# Nanobody edits against the Clp protease proteolytic subunit

The target was the bacterial ATP-dependent Clp protease proteolytic subunit: MKKRLILFTVCLLLFFGCDKTKMPYGVGVKNGVGSFVFKGTIASTYIPDALKYFSKNNIRQVVIEVHSPGGSLFEVWRIISLLESYDNEIKYQTRALGLAGSGGFMVFLAGDERLVSRHASFMWHNTKGYGIDEEANKMFDDRSNAYIASRTDMTIDQVREKIKNGEKDWYFGAKEAIALGIAHGYIE

The starting nanobody, numbered sequentially along its chain, was: QVQLVESGGGLVQAGGSLRLSCAASGSISGIYRMGWYRQAPGKQRELVAAITSDDSTYYGDFVKGRFTISRGNAKNTVYLQMNSLSVEDTAVYYCAAFRRLGWGDIEEYWGQGTQVTVSS

Here is the predicted structure of the unmutated complex.
Amino acid sequence: MKKRLILFTVCLLLFFGCDKTKMPYGVGVKNGVGSFVFKGTIASTYIPDALKYFSKNNIRQVVIEVHSPGGSLFEVWRIISLLESYDNEIKYQTRALGLAGSGGFMVFLAGDERLVSRHASFMWHNTKGYGIDEEANKMFDDRSNAYIASRTDMTIDQVREKIKNGEKDWYFGAKEAIALGIAHGYIE
Amino acid sequence: QVQLVESGGGLVQAGGSLRLSCAASGSISGIYRMGWYRQAPGKQRELVAAITSDDSTYYGDFVKGRFTISRGNAKNTVYLQMNSLSVEDTAVYYCAAFRRLGWGDIEEYWGQGTQVTVSS
Repeated sequence: MKKRLILFTVCLLLFFGCDKTKMPYGVGVKNGVGSFVFKGTIASTYIPDALKYFSKNNIRQVVIEVHSPGGSLFEVWRIISLLESYDNEIKYQTRALGLAGSGGFMVFLAGDERLVSRHASFMWHNTKGYGIDEEANKMFDDRSNAYIASRTDMTIDQVREKIKNGEKDWYFGAKEAIALGIAHGYIE
Repeated sequence: QVQLVESGGGLVQAGGSLRLSCAASGSISGIYRMGWYRQAPGKQRELVAAITSDDSTYYGDFVKGRFTISRGNAKNTVYLQMNSLSVEDTAVYYCAAFRRLGWGDIEEYWGQGTQVTVSS
């Protein structure tokens, strides 16, 4: 009776202790700090799985490297919403080492603390919707530009000025990013 | 806590100059950026000039070389030298300081504002 209870207890403890969720692609943990890299096109991403993993493992500080030219605007909004759903639990530090462009720039701005390499580049522009109603494109661009303004020291009109009301892409570096409140400092 | 005290505003004729000052006091370690912002009636507050902890500067496009931001010897004071003023520069000018404590502890501090009025 006692030996079977001890074996059952040991199996329960081993079973629960051995139920390790497999790390999603690109996820790391070092010294209690979670990390993942947001690479390539935003439309193909593993961020929801990474957040679930961190939540399950009581990771409260997460570094997100953003290295992306962008992608689907709606996938970007979904990812921002997912990050925000963990705001009471997880603090995010986003990092730009290479390029945070378009939708990647929006994900970079979702960080509570935002750090840049001295070599980093950023890009912003309006969406170019092929065959999409002009009124719908304006609505999407107004929302995206309002988001950029809300996370930085720029007004929405200043954001629009940088992209010449959608006529050009705005590329900028680390010094401008810090000066405009896009980033908070350099990566050590 | 960081407190910001602005001075140097006032009435000036078009083409004239003013120098704004902003002194930061209190827990000033961790300030990574200071700047000047302005707000005219019915308009949104907009960045005029910023200076970072490594002394990099940035100016709003409307400045067009007329204004210069600089840091005082004490490192906790910033100045805005405004030259060739026009009536469109009439606004309340605010000093701001931004403090980073790490892991999402970003703090904003704002001064009370100083009126700049440019008469034609």

All structures and outcomes here were computed from a structural model and remain unverified by measurement.

## CDR2 and R100 of the binder

Trial 1 changed A to D at position 50, in CDR2, and the variant was predicted to bind far worse than the starting baseline. A50 had rested against target A179, and D50 left no reliable pose. A carboxylate was probably costly to bury against that methyl group.

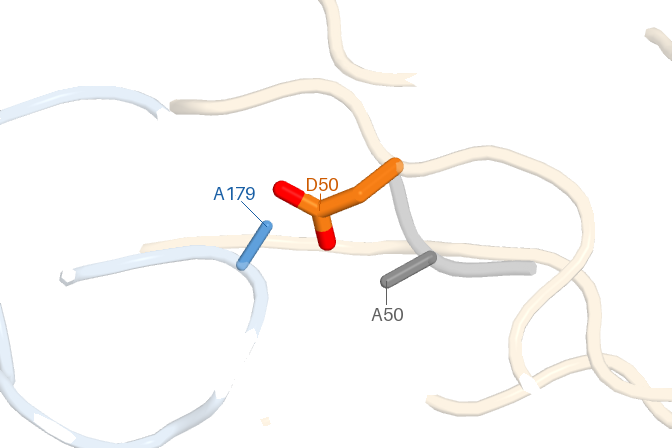
A to D at position 50 beside target A179, with the old side chain gray, the new one orange and the target blue. Each close-up shows one of several predicted models, with close polar atoms joined by dashes; some don't hold up in repeat predictions, and the text doesn't count them.

In trial 2, Y to K at position 58, also in CDR2, was predicted to leave a poorer binder than the baseline. Y58 had hydrogen-bonded to target K162 and covered target E176, A179 and L180. K58 held no lasting contact, the pose shifted, and binder Y32 lost its packing, although CDR3 picked up contacts. Lysine may have suited neither the nonpolar patch nor the nearby positive charge.

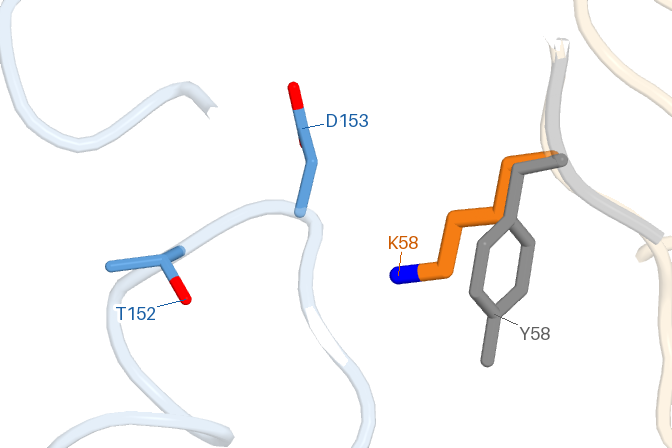
Y to K at position 58, with the old binder laid onto the new pose near target T152 and D153.

Predicted affinity following trial 3, R to Y at position 100 in CDR3, decreased sharply. R100 had formed a salt bridge with target E113, hydrogen-bonded to the backbone of target H184, and packed against both and target L115. The variant could not be placed with confidence, plausibly because tyrosine could not replace the charge pairing.

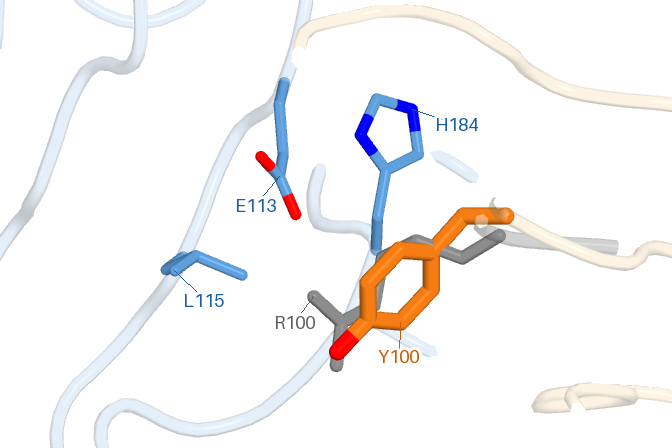
R to Y at position 100, with target E113, L115 and H184.

Owing to T to D at position 52, in CDR2, the modelled complex weakened greatly in trial 4. T52 had lain against target I178 and A179, and no dependable pose remained. As at position 50, this nonpolar stretch of helix seemed to reject an acid.

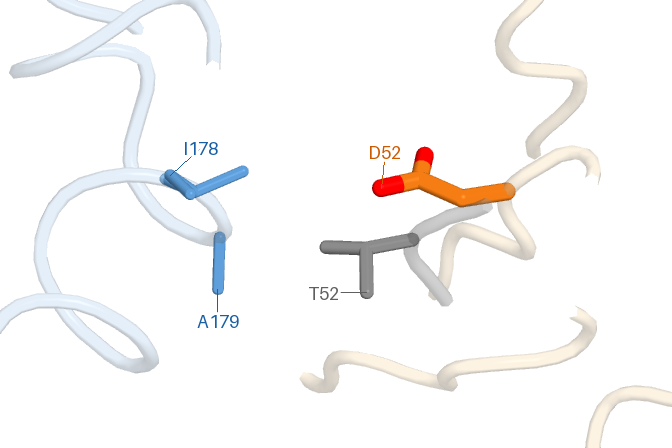
T to D at position 52, with target I178 and A179.

## CDR1 and the binder's other loops

After R to G at position 33, in CDR1, trial 5 showed a large loss in predicted affinity. R33 had made a salt bridge with target D153 and hydrogen bonds to the backbone of target I178 and A179. Glycine had no side chain to link these sites, which probably explained why no convincing pose emerged.

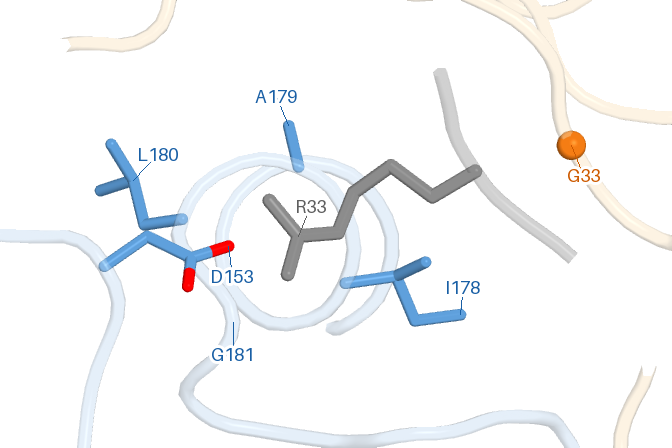
R to G at position 33, with target D153 and I178 through G181.

Trial 6 was Y to N at position 58, and its computed consequence for complex formation was a large loss. The tyrosine's contacts with target K162, E176, A179 and L180 gave way to an uncertain pose. Short, polar asparagine was probably a poor cover for the nonpolar part of that surface.

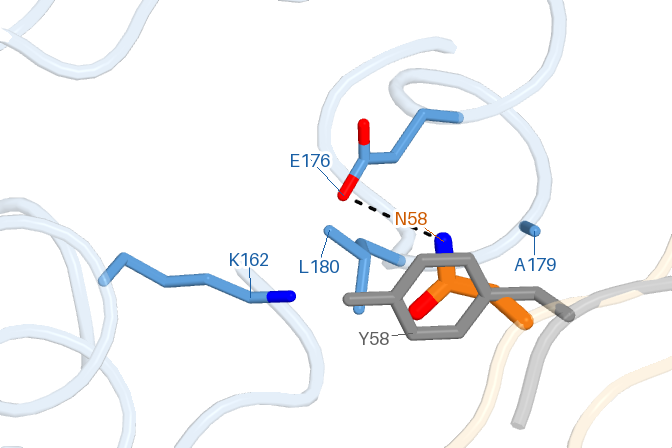
Y to N at position 58, with target K162, E176, A179 and L180.

Trial 7 combined Y to I at position 32, D to L at position 54 and I to L at position 106, one in each CDR, and was predicted to bind far worse. Y32 had leaned on target I178 and H184, I106 had also met H184, and D54 had only grazed target R118 and Y186. The variant had no trustworthy pose, and the loss could not be assigned to one edit.

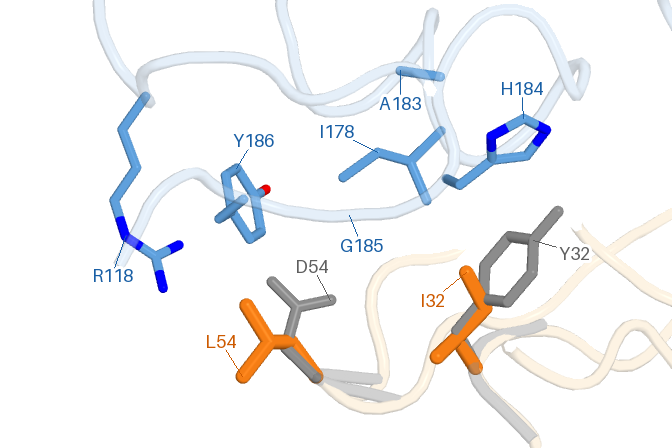
Y to I at position 32 and D to L at position 54, laid onto the earlier pose near target R118, I178, H184 and Y186.

## CDR3 and the edge of CDR2

In trial 8, W to E at position 103, in CDR3, was predicted to leave binding about unchanged, and the baseline stayed. W103 had spread over target V33, Q61, V62, V63, K91 and Q93, whereas E103 only hydrogen-bonded to Q61. Binder R100 also lost its hydrogen bond to target H184. A new salt bridge from binder D105 to target K91 may have offset these losses.

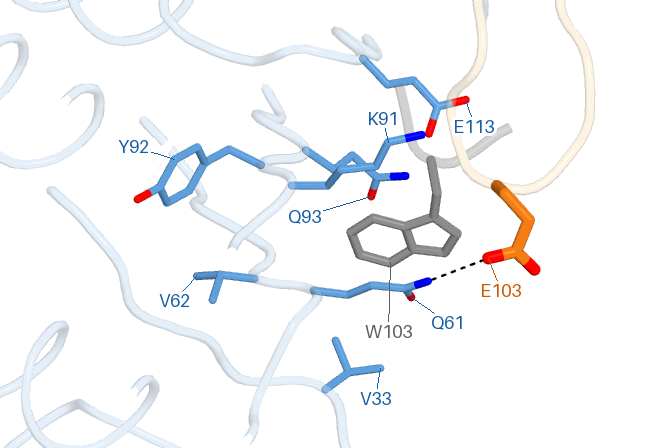
W to E at position 103, with target V33, Q61, K91, Q93 and E113 among the residues drawn.

Predicted affinity following trial 9, D to G at position 55 in CDR2, was roughly maintained. Neither residue engaged the target steadily, so there was apparently little to gain or lose. The edit was not kept.

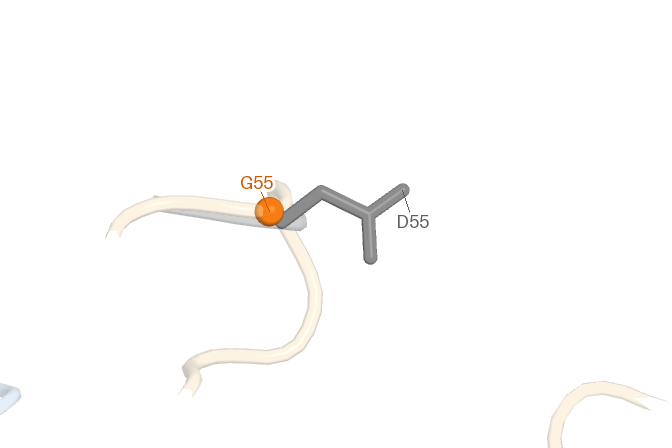
D to G at position 55, with no target residue close enough to draw.

With I to H at position 106, in trial 10, the modelled complex stayed about as strong as the baseline. H106 still lay against target H184 and added hydrogen bonds to it and to the backbone of target D112. These may only have repaid the cost of removing water from the polar groups. The edit was set aside.

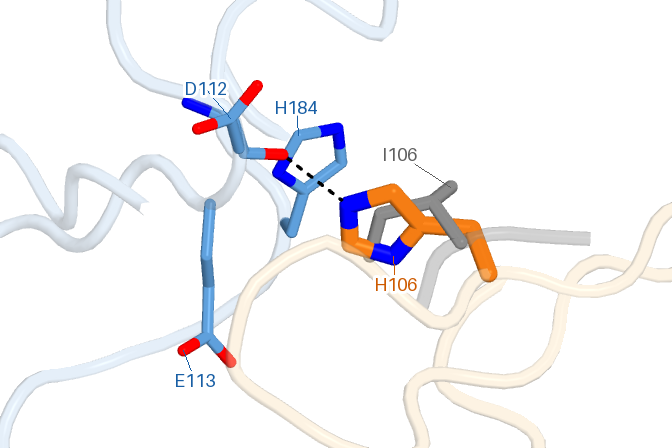
I to H at position 106, with target D112, E113 and H184.

## Around target D153 and A179

After F to L at position 98, in CDR3, trial 11 showed a steep loss in predicted affinity. F98 had merely brushed target D153, yet L98 yielded no reliable pose. The contacts did not explain this, though the ring may have supported the loop's shape.

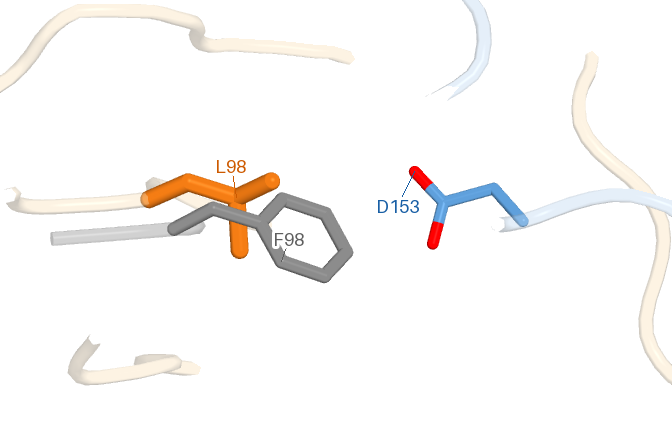
F to L at position 98, with target D153.

Trial 12 was R to K at position 33, and its computed consequence was a gain in binding, making it the new baseline. K33 preserved the salt bridge to target D153, the hydrogen bonds to the backbone of target I178 and A179, and the packing against A179. It also packed against I178. Set beside the glycine result, this suggested that the site favored a long, positive side chain, with lysine's smaller tip fitting more easily.

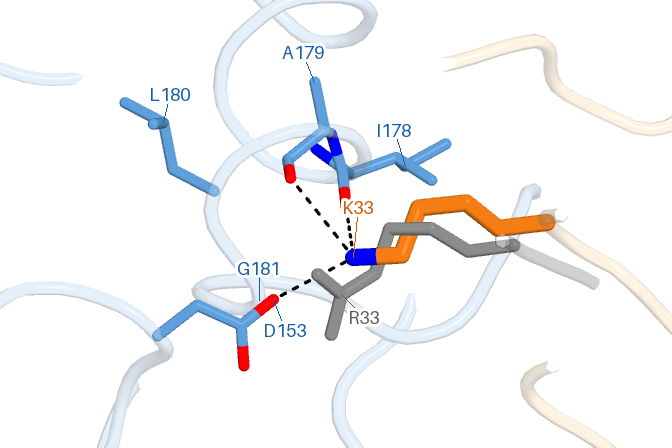
R to K at position 33, with target D153 and I178 through G181.

Trial 13 combined A to Y at position 50, S to I at position 56 and Y to N at position 58, and was predicted to bind far worse than the K33 baseline. The old CDR2 residues had together contacted target K162, K175, E176 and A179. In a different pose, I56 met target D153, Y50 skimmed it and N58 scarcely reached target T155. N58 had already been harmful alone, but each edit's share here was unresolved.

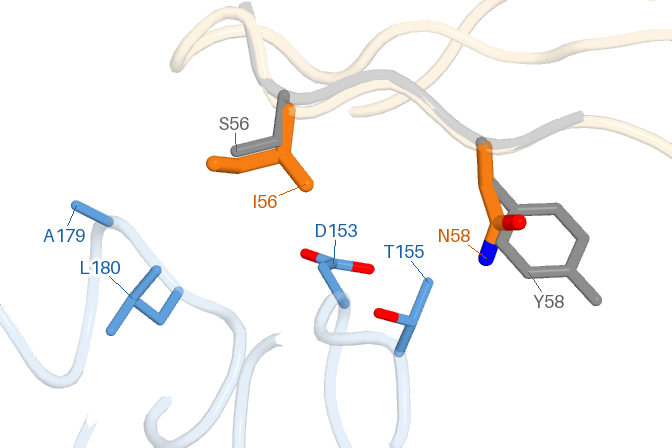
Y to N at position 58 and S to I at position 56, with the old binder laid onto the new pose near target D153, T155, A179 and L180.

## CDR3 and the edge of CDR1

In trial 14, F to H at position 98, G to F at position 104 and D to L at position 105 were together predicted to make a better binder, and all entered the baseline. G104 had hardly reached target D112 and E113. F104 packed against those residues and target Q61, K91, Y92 and Q93, with a backbone hydrogen bond to E113. H98 and L105 made only glancing contacts.

Elsewhere, binder L47 gained a backbone hydrogen bond to target Q158, while binder Q44 let go of target T155. The new ring at 104 was a plausible contributor, but this trial did not isolate it.

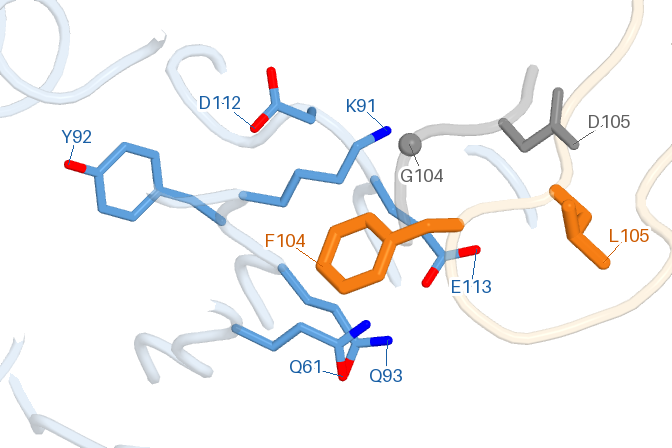
G to F at position 104 and D to L at position 105, with target Q61, K91, Y92, Q93, D112 and E113.

Predicted affinity following trial 15, I to T at position 28 in CDR1, held about level. Neither side chain had a persistent partner on the target, and the baseline was unchanged.

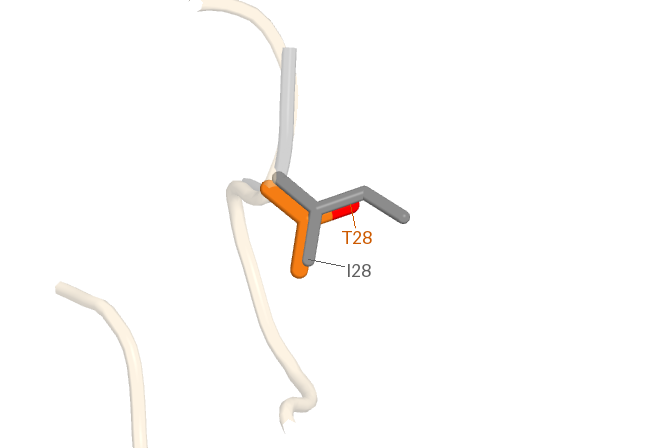
I to T at position 28, with no target residue near enough to show.

Owing to H to L at position 98, the modelled complex weakened in trial 16. The faint contact with target D153 disappeared, binder L47 lost its bond to target Q158, and binder R100 stopped packing against target H184. Leucine had now fared worse than both phenylalanine and histidine, suggesting that a flat ring here helped position other residues.

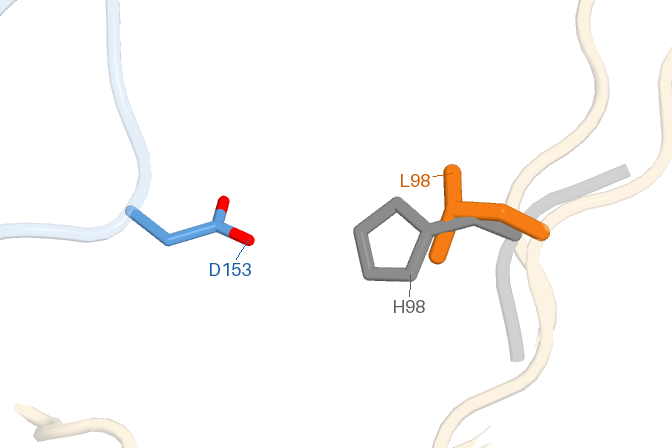
H to L at position 98, with target D153.

After F to S at position 104, trial 17 showed a large drop in predicted affinity. S104 retained packing only against target K91 and D112 and lost the backbone hydrogen bond to target E113, while the binder's framework contacts rearranged. This single edit supported the inference that the broad phenyl ring mattered in this baseline.

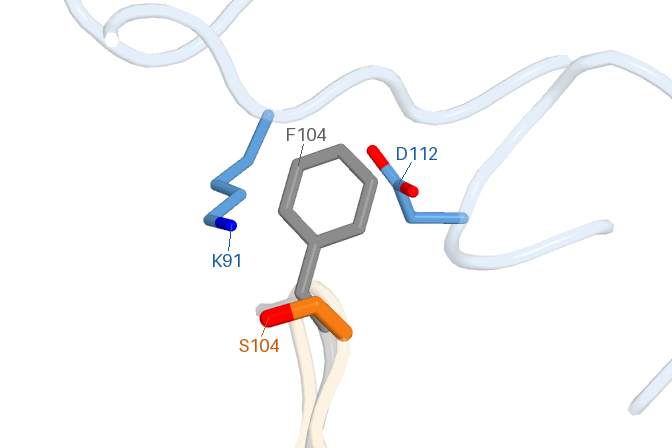
F to S at position 104, with the old binder laid onto the new pose near target K91 and D112.

## CDR2 against the target helix

Trial 18 was Y to V at position 58, and its computed consequence was a gain in binding, so it was carried forward. V58 gave up the tyrosine's contact with target K162, hydrogen bond included, but still lay against target E176, A179 and L180. Binder T52 and S56 gained packing against target I178 and K175 respectively, and binder D54 gained a hydrogen bond to target Y186. Given the losses with lysine and asparagine on an earlier baseline, nonpolar packing seemed to matter more here than hydrogen bonding.

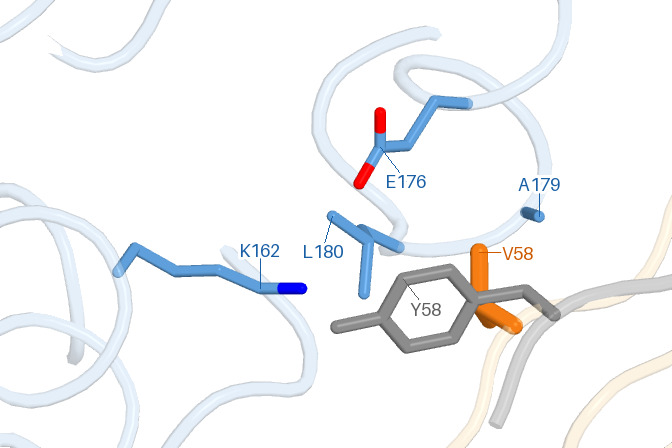
Y to V at position 58, with target K162, E176, A179 and L180.

## The whole interface

The best design overall was: QVQLVESGGGLVQAGGSLRLSCAASGSISGIYKMGWYRQAPGKQRELVAAITSDDSTVYGDFVKGRFTISRGNAKNTVYLQMNSLSVEDTAVYYCAAHRRLGWFLIEEYWGQGTQVTVSS

It carried K33, V58, H98, F104 and L105, and was predicted to bind far better than the start, with a confidently modelled interface.

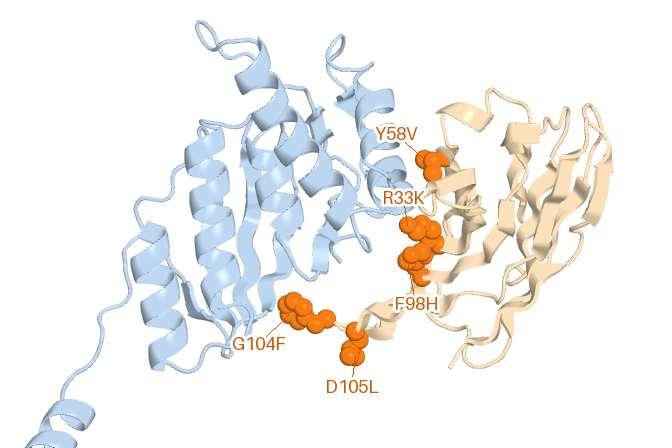
The whole final complex, with the target pale blue, the binder pale orange and side chains that differ from the start as orange spheres.

The predictions favored positive binder side chains opposite the target's acids: lysine at 33 for target D153 and the nearby helix backbone, and arginine at 100 for target E113. Against the target helix around A179, they favored compact, uncharged residues, namely binder A50, T52 and V58. In CDR3 they favored phenylalanine at 104, lying across the target strands near Q61 and K91 through Q93, and a ring at 98 despite its scant direct contact.

Binder positions 28, 55, 103 and 106 tolerated the single edits tried without benefit, even when hydrogen bonds were added. The predictions argued against aspartate at 50 or 52, lysine or asparagine at 58, leucine at 98, shrinking 104 to serine, and removing the positive side chain at 33 or 100.